# Reading a nanobody interface with a KTSC domain protein

We start with a 121-residue nanobody that has no settled way of sitting on its target, a KTSC domain-containing protein from Labrys. Every structure and binding effect we discuss comes from computation rather than experiment.

The target sequence: MSHPSNSESYVIEISGAAVGIVVREPQARRFAFHAASRRFSRFDGMTFVGPRDAERYLSGQVARRLHSLLEELVA

The starting nanobody: QVQLVESGGGMVQPGGSLRLSCAASGFTLGSYDMSWVRRAPGKGPEWVSTIYRVGGSISYADSVKGRFTISRDNAKNTLYLQMNSLKPEDTALYYCARMTRSYRDMSQLHWGQGTQVTVSS

Here is the predicted structure of the unmutated complex.
Amino acid sequence: MSHPSNSESYVIEISGAAVGIVVREPQARRFAFHAASRRFSRFDGMTFVGPRDAERYLSGQVARRLHSLLEELVA
Amino acid sequence: QVQLVESGGGMVQPGGSLRLSCAASGFTLGSYDMSWVRRAPGKGPEWVSTIYRVGGSISYADSVKGRFTISRDNAKNTLYLQMNSLKPEDTALYYCARMTRSYRDMSQLHWGQGTQVTVSS
């Protein structure tokens, strides 16, 4: 396993809170997501071209969940 | 030069305790959000805990909540992780990490060298 300083890694934040990290090993082409909590554990191991792509995807998943919850409360 | 040097790891029996330290140099630790991350053999990195610079709020992974305590001493420029009630599944290389906001609005991690924690009977 490569030492982490030899890889490129970023924190993924949504609404100011860390939800996980993405790491690209020196030989890899894509970043792998590692979840920070059980809420995001279902996304663990997903790969992305870049850290912004991961942020955008995960932000969309949070927004979709919130929309579903709000629909339940209003109905 | 930014450096993070972890220490305090070792071998301990289940139920034991260890206190990890992370000495920071080349930057002011209190000006950054700081995290502990661990990597078990054959596994990817797992976030453990974060202490935020503003307000000192703290988050823990569910797997360590109630057993681990993150803290920092800004005067000594040092981050700590007190680990109690250790279990074999806590065996890992533990890293402290500085969170740095990149100019592209992404928070990049800067990792230390890691300190090994081994919990076995």

Residues are numbered sequentially along each chain, without an antibody numbering scheme. Mutations are always in the nanobody, and each variant is made from the running best.

## 1. Leu109→Asp

We begin in the third binding loop, CDR3, where Leu109, with no definable contacts, becomes aspartate. This binder should bind less avidly than the starting design. Neither docks reliably, so contacts cannot tell us why.

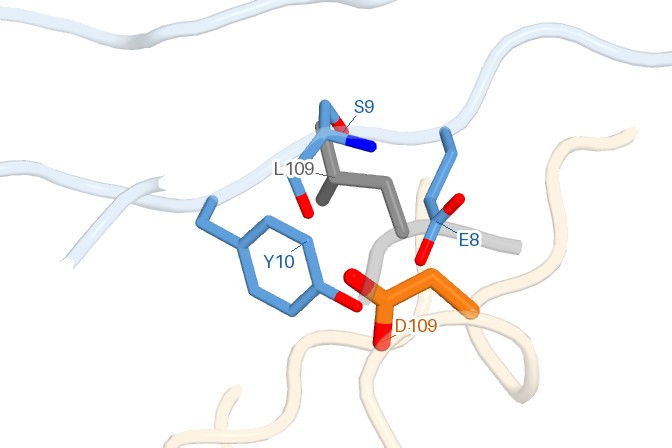
Leu109→Asp with the old binder laid onto the new pose: old side chain gray, new one orange, and target Glu8, Ser9 and Tyr10 blue. The close-ups each come from a single predicted structure, whose polar contacts are dashed; the text goes by what most predictions agree on, which may be fewer bonds.

## 2. Tyr52→Gln

In CDR2, Tyr52, also without an assignable partner, becomes glutamine. Next to the running best, this variant is predicted to bind about equally well. Its placement stays uncertain, and we keep the starting design.

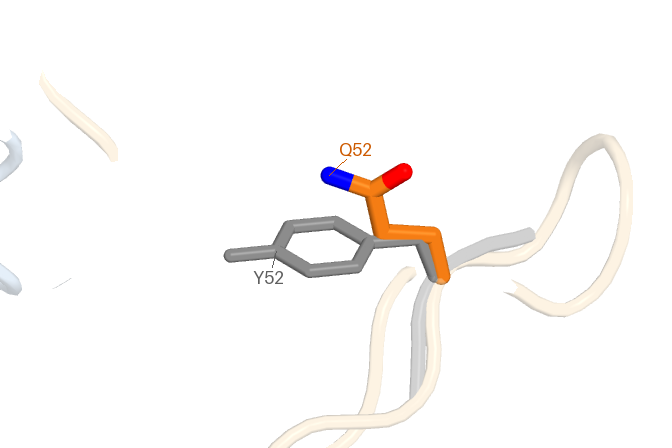
Tyr52→Gln, old binder laid onto the new pose, with no target residue close enough to draw.

## 3. Met106→Glu and Gln108→Trp

Two CDR3 residues without defined contacts change together, Met106 to glutamate and Gln108 to tryptophan. The binder bearing both is expected to stick less well than the running best. We still have no dependable pose, and cannot apportion the blame.

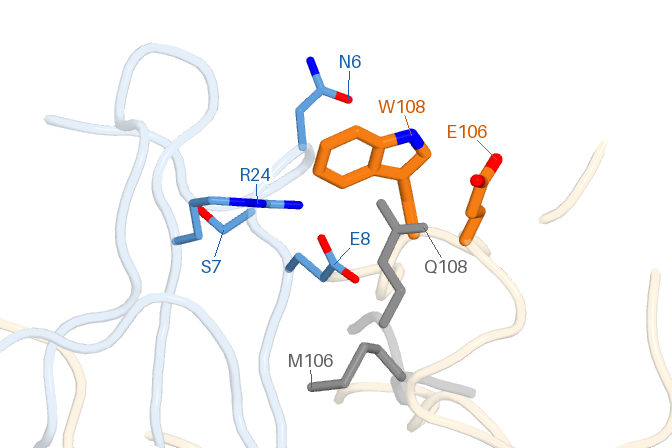
Met106→Glu and Gln108→Trp, old binder laid onto the new pose, near target Asn6, Ser7, Glu8 and Arg24.

## 4. Gln108→Arg

Now Gln108 alone, still unplaced, becomes arginine. This likely makes a tighter binder, and it becomes our running best. A pose emerges, with Arg108 lying against target Glu8 and Tyr10. A long, positive side chain plausibly suits this strand, which offers an acid beside an aromatic ring.

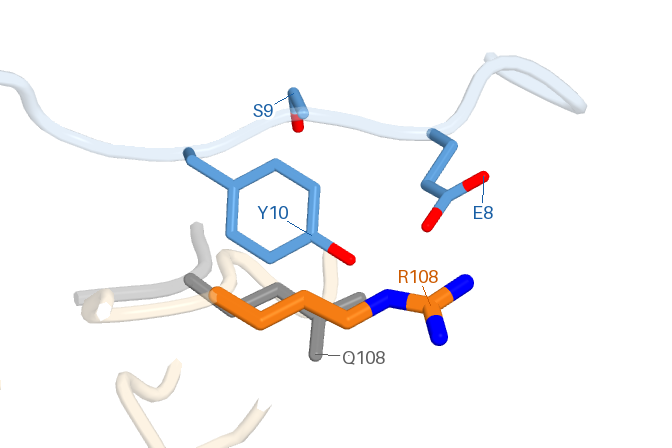
Gln108→Arg beside target Glu8, Ser9 and Tyr10.

## 5. Arg108→Asn

That arginine, resting on target Glu8 and Tyr10, becomes asparagine. The variant should bind far less avidly than the running best. The pose is no longer reliable, perhaps because asparagine lacks both reach and charge. Arginine stays.

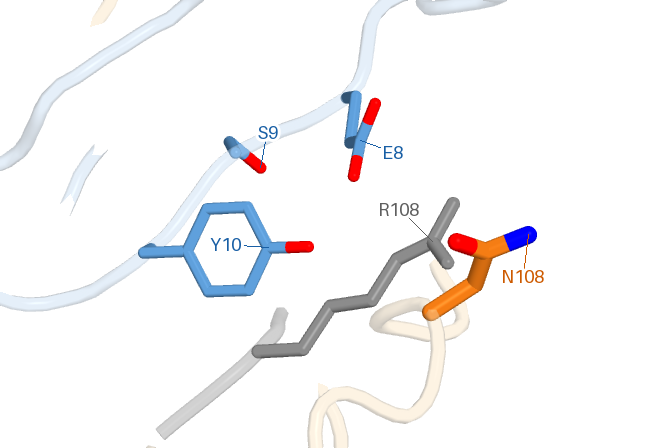
Arg108→Asn laid onto the earlier design's pose, beside target Glu8, Ser9 and Tyr10.

## 6. Asp105→Gly

Asp105 in CDR3 has no lasting contact with the target, and here becomes glycine. Next to the running best, this variant is predicted to bind better, so we carry it forward. Glycine finds no steady partner either, though framework Asp62 now meets target Arg38. Added flexibility or the loss of a charge may help the loop settle.

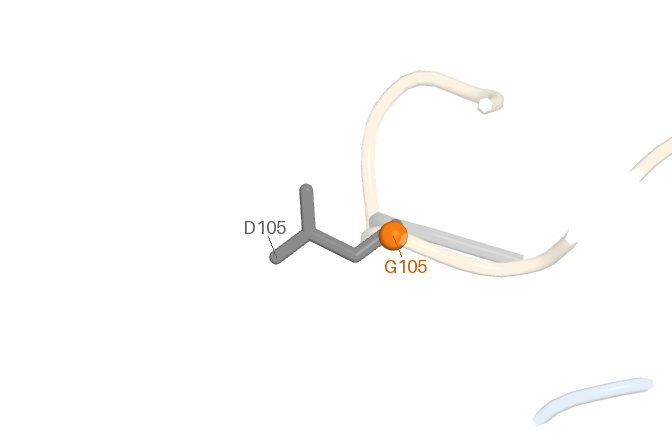
Asp105→Gly, with no target residue near enough to show.

## 7. Arg104→Asp

Arg104 in CDR3 lies against Arg52 on a target helix, and aspartate reverses its charge. This binder is expected to stick far better than the running best, and replaces it. The backbone of Asp104 hydrogen-bonds to target Arg52, while Asp62 loses its contact with target Arg38. Relief of repulsion between two positive side chains is the likely explanation.

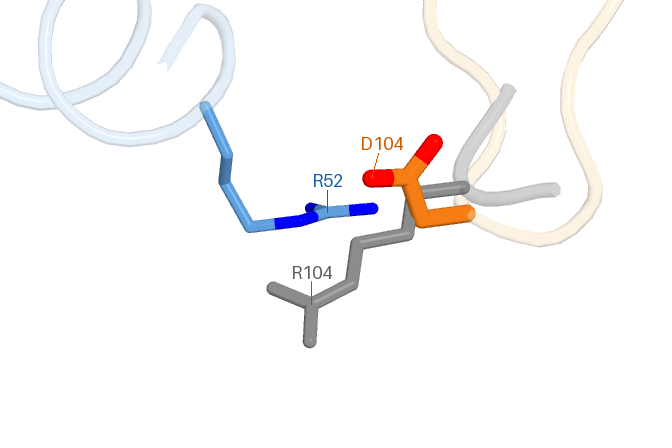
Arg104→Asp beside target Arg52.

## 8. Arg108→Pro

We return to Arg108, on target Glu8 and Tyr10, and put proline there. This likely makes a far looser binder than the running best. Its placement becomes uncertain. Proline removes the long, charged side chain and may also distort the backbone, so we keep arginine.

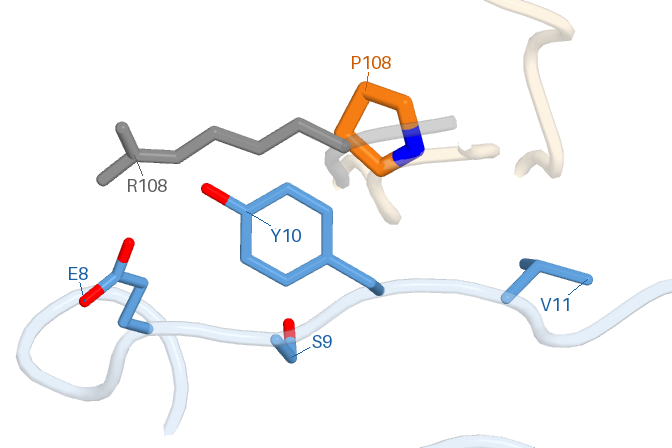
Arg108→Pro beside target Glu8, Ser9, Tyr10 and Val11.

## 9. Met99→Asn

Met99, early in CDR3, leans on target Val11. With asparagine there, the binder should bind about as avidly as the running best. Asn99 only grazes the valine, which suggests that this contact contributes little. The running best is unchanged.

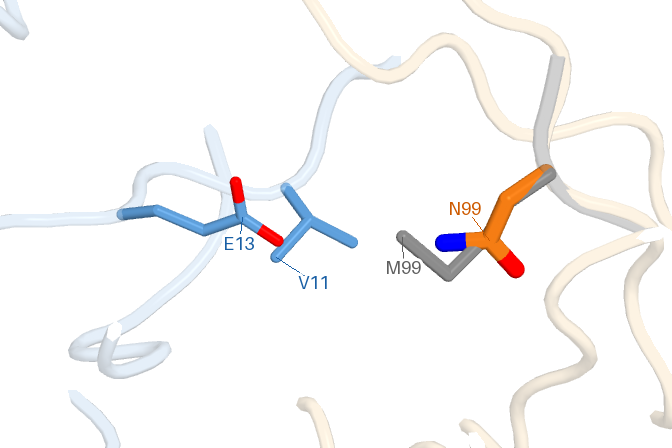
Met99→Asn near target Val11 and Glu13.

## 10. Met99→Glu and Ser107→Arg

Met99, against target Val11, becomes glutamate, while CDR3's Ser107, whose backbone hydrogen-bonds to that valine's backbone, becomes arginine. Next to the running best, the pair is predicted to bind better, and both go forward.

Arg107 keeps the backbone bond, rests on Val11 and forms a salt bridge with target Glu13, which loses its hydrogen bond to the nanobody's Tyr52. Glu99 merely brushes Val11. The salt bridge is a plausible cause, although this variant cannot separate the mutations.

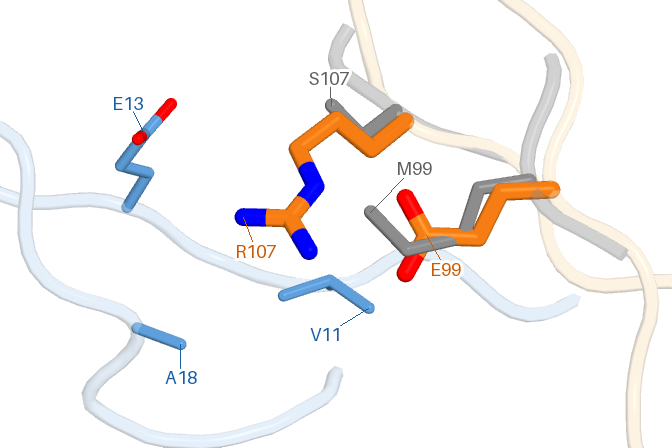
Met99→Glu and Ser107→Arg near target Val11, Glu13 and Ala18.

## 11. Ser102→Thr and Arg107→Asn

Ser102 in CDR3, just brushing target Tyr10, becomes threonine, and Arg107, engaging target Val11 and Glu13, becomes asparagine. This binder is expected to stick less well than the running best. Thr102 remains peripheral, and Asn107 keeps only the backbone bond. Losing the salt bridge may account for the decline.

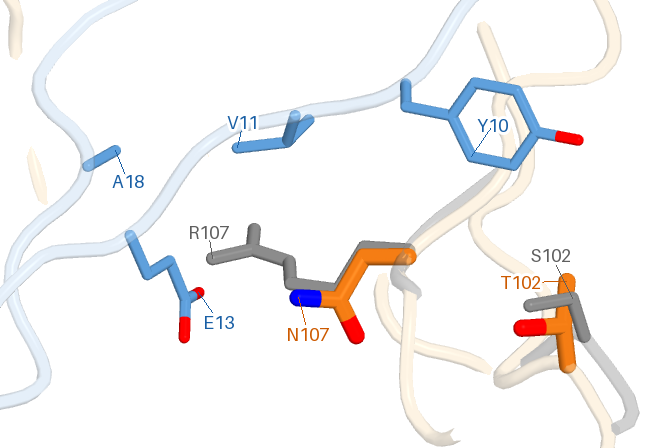
Ser102→Thr and Arg107→Asn near target Tyr10, Val11, Glu13 and Ala18.

## 12. Ser102→Gly and Arg107→Asn

Arg107, bridged to target Glu13, again becomes asparagine, while Ser102, at the edge of target Tyr10, becomes glycine. Together they likely make a far looser binder than the running best. No trustworthy pose remains. Comparison with the previous variant suggests that, alongside Asn107, glycine at 102 leaves the loop too mobile.

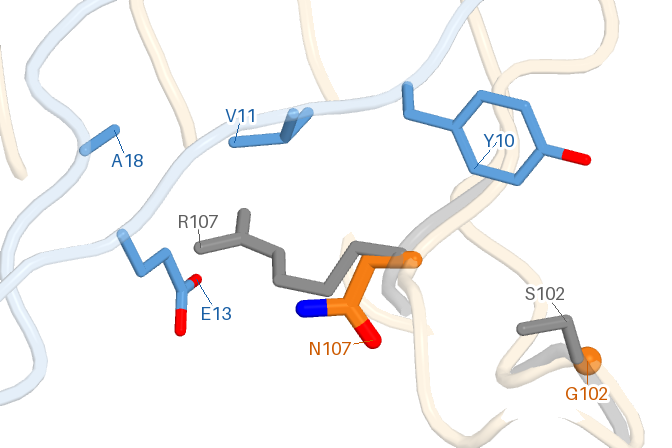
Ser102→Gly and Arg107→Asn near target Tyr10, Val11, Glu13 and Ala18.

## 13. Arg107→His

Now Arg107 alone, partner of target Val11 and Glu13, becomes histidine. This binder should bind far less avidly than the running best. His107 retains the backbone bond and touches Glu13, but forms no salt bridge. Histidine is shorter and mostly neutral, so touching the acid is apparently not enough.

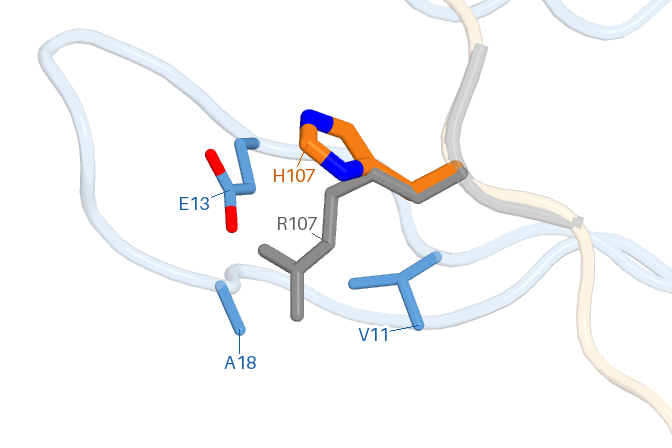
Arg107→His near target Val11, Glu13 and Ala18.

## 14. Arg107→Ser

Here Arg107, on target Val11 and Glu13, returns to serine while Glu99 stays. Next to the running best, this variant is predicted to bind far worse.

Ser107 holds only the backbone bond. Tyr52 regains target Glu13, and framework Trp111 meets target Ile21 but loses its hydrogen bond to target Ser9. Also gone are framework Arg39's contact with target Met1 and Asp62's bond to the backbone of target Arg38. Because this variant isolates position 107, it suggests that arginine drove the gain in variant 10.

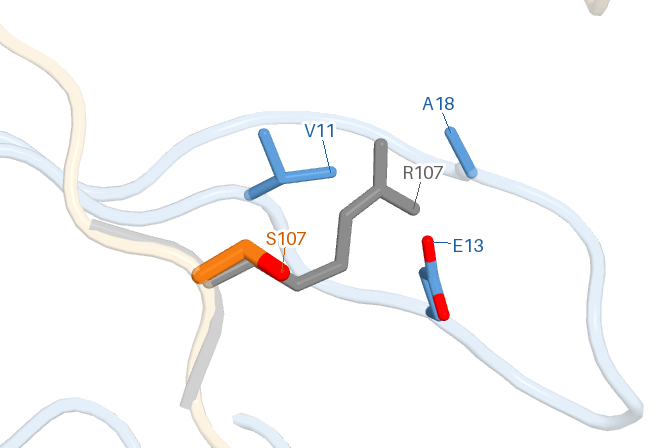
Arg107→Ser near target Val11, Glu13 and Ala18.

## 15. Asp104→Glu and Arg108→Asn

Asp104, which by now holds target Arg52 through a salt bridge as well as its backbone bond, becomes glutamate. Arg108, on target Glu8 and Tyr10, becomes asparagine. This binder is expected to stick far worse than the running best.

Glu104 scarcely meets Arg52, Asn108 retains only Tyr10, and Met106 loses target Glu55. Glutamate may be too long, but Asn108 was already costly alone, so we cannot be sure.

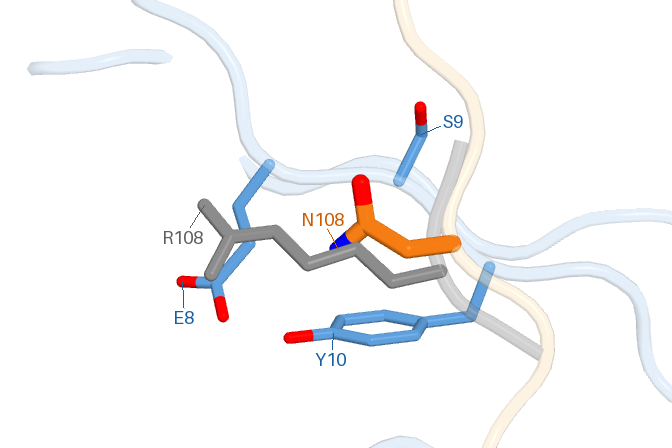
The Arg108→Asn mutation beside target Glu8, Ser9 and Tyr10.

## 16. Leu109→Ala

Leu109 pairs its backbone with that of target Ser9 and nestles against Ser9 and Val11. Trimming it to alanine likely makes a looser binder than the running best. The backbone bond survives, but the packing disappears, as does Trp111's hydrogen bond to Ser9. Leucine's nonpolar bulk probably helps seat the loop.

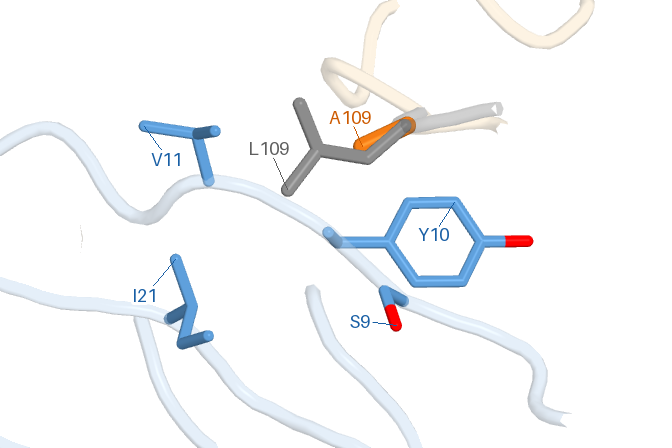
Leu109→Ala near target Ser9, Tyr10, Val11 and Ile21.

## 17. Met106→Ile and Arg107→Asn

Met106, lying among target Tyr10, Pro51, Arg52 and Glu55, becomes isoleucine, and Arg107, on target Val11 and Glu13, becomes asparagine. This binder should bind far less avidly than the running best.

Ile106 loses Glu55, and Asn107 keeps only its backbone bond. Glu99 now presses on Val11 close to Glu13, where the two acids may repel without arginine nearby. Neither mutation's share is isolated.

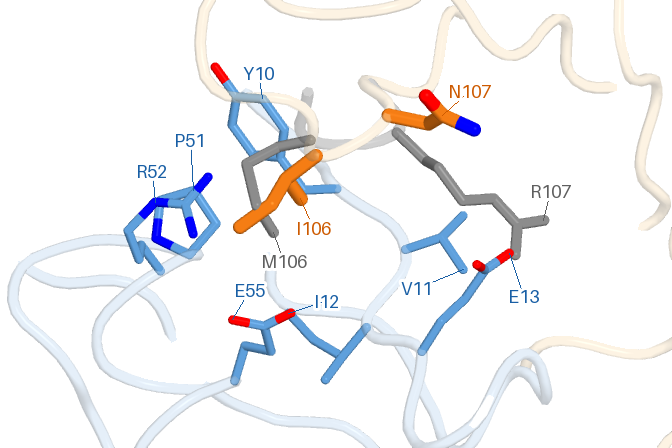
Met106→Ile and Arg107→Asn near target Tyr10, Val11, Glu13, Pro51, Arg52 and Glu55.

## What this target wants

The best design overall is variant 10, carrying Met99→Glu, Arg104→Asp, Asp105→Gly, Ser107→Arg and Gln108→Arg. It is predicted to bind far better than the start, with a confidently modelled interface.

Its sequence: QVQLVESGGGMVQPGGSLRLSCAASGFTLGSYDMSWVRRAPGKGPEWVSTIYRVGGSISYADSVKGRFTISRDNAKNTLYLQMNSLKPEDTALYYCARETRSYDGMRRLHWGQGTQVTVSS

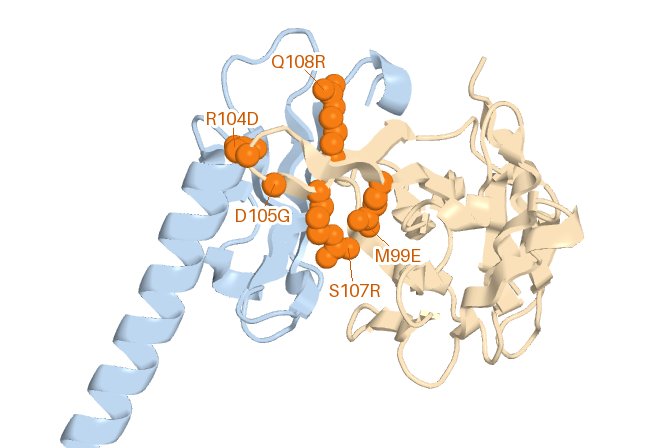
The whole complex, target pale blue and nanobody pale orange, with side chains that differ from the start as orange spheres.

The predictions favor a CDR3 that runs along the target's strand, with the backbones of residues 107 and 109 bonded to target Val11 and Ser9. The framework extends this surface, although no variant tests it. Pro45 and Trp47 cover the patch around target Ile21, Ala61 and Asp62 meet target Ala36, Tyr95 and Trp111 touch target Pro4, and Arg39 forms a salt bridge with target Glu25.

Within the loop, the predictions favor matched charges: arginine at 107 for target Glu13, arginine at 108 against target Glu8 and Tyr10, and aspartate at 104 for target Arg52. They also favor leucine's bulk at 109 and glycine over aspartate at 105. Met106 spans the target's strand and helix, though it is never changed alone, and position 99 seems tolerant. What they advise against is a positive charge at 104, a small or acidic residue at 109, and shorter, neutral replacements for the arginines at 107 and 108.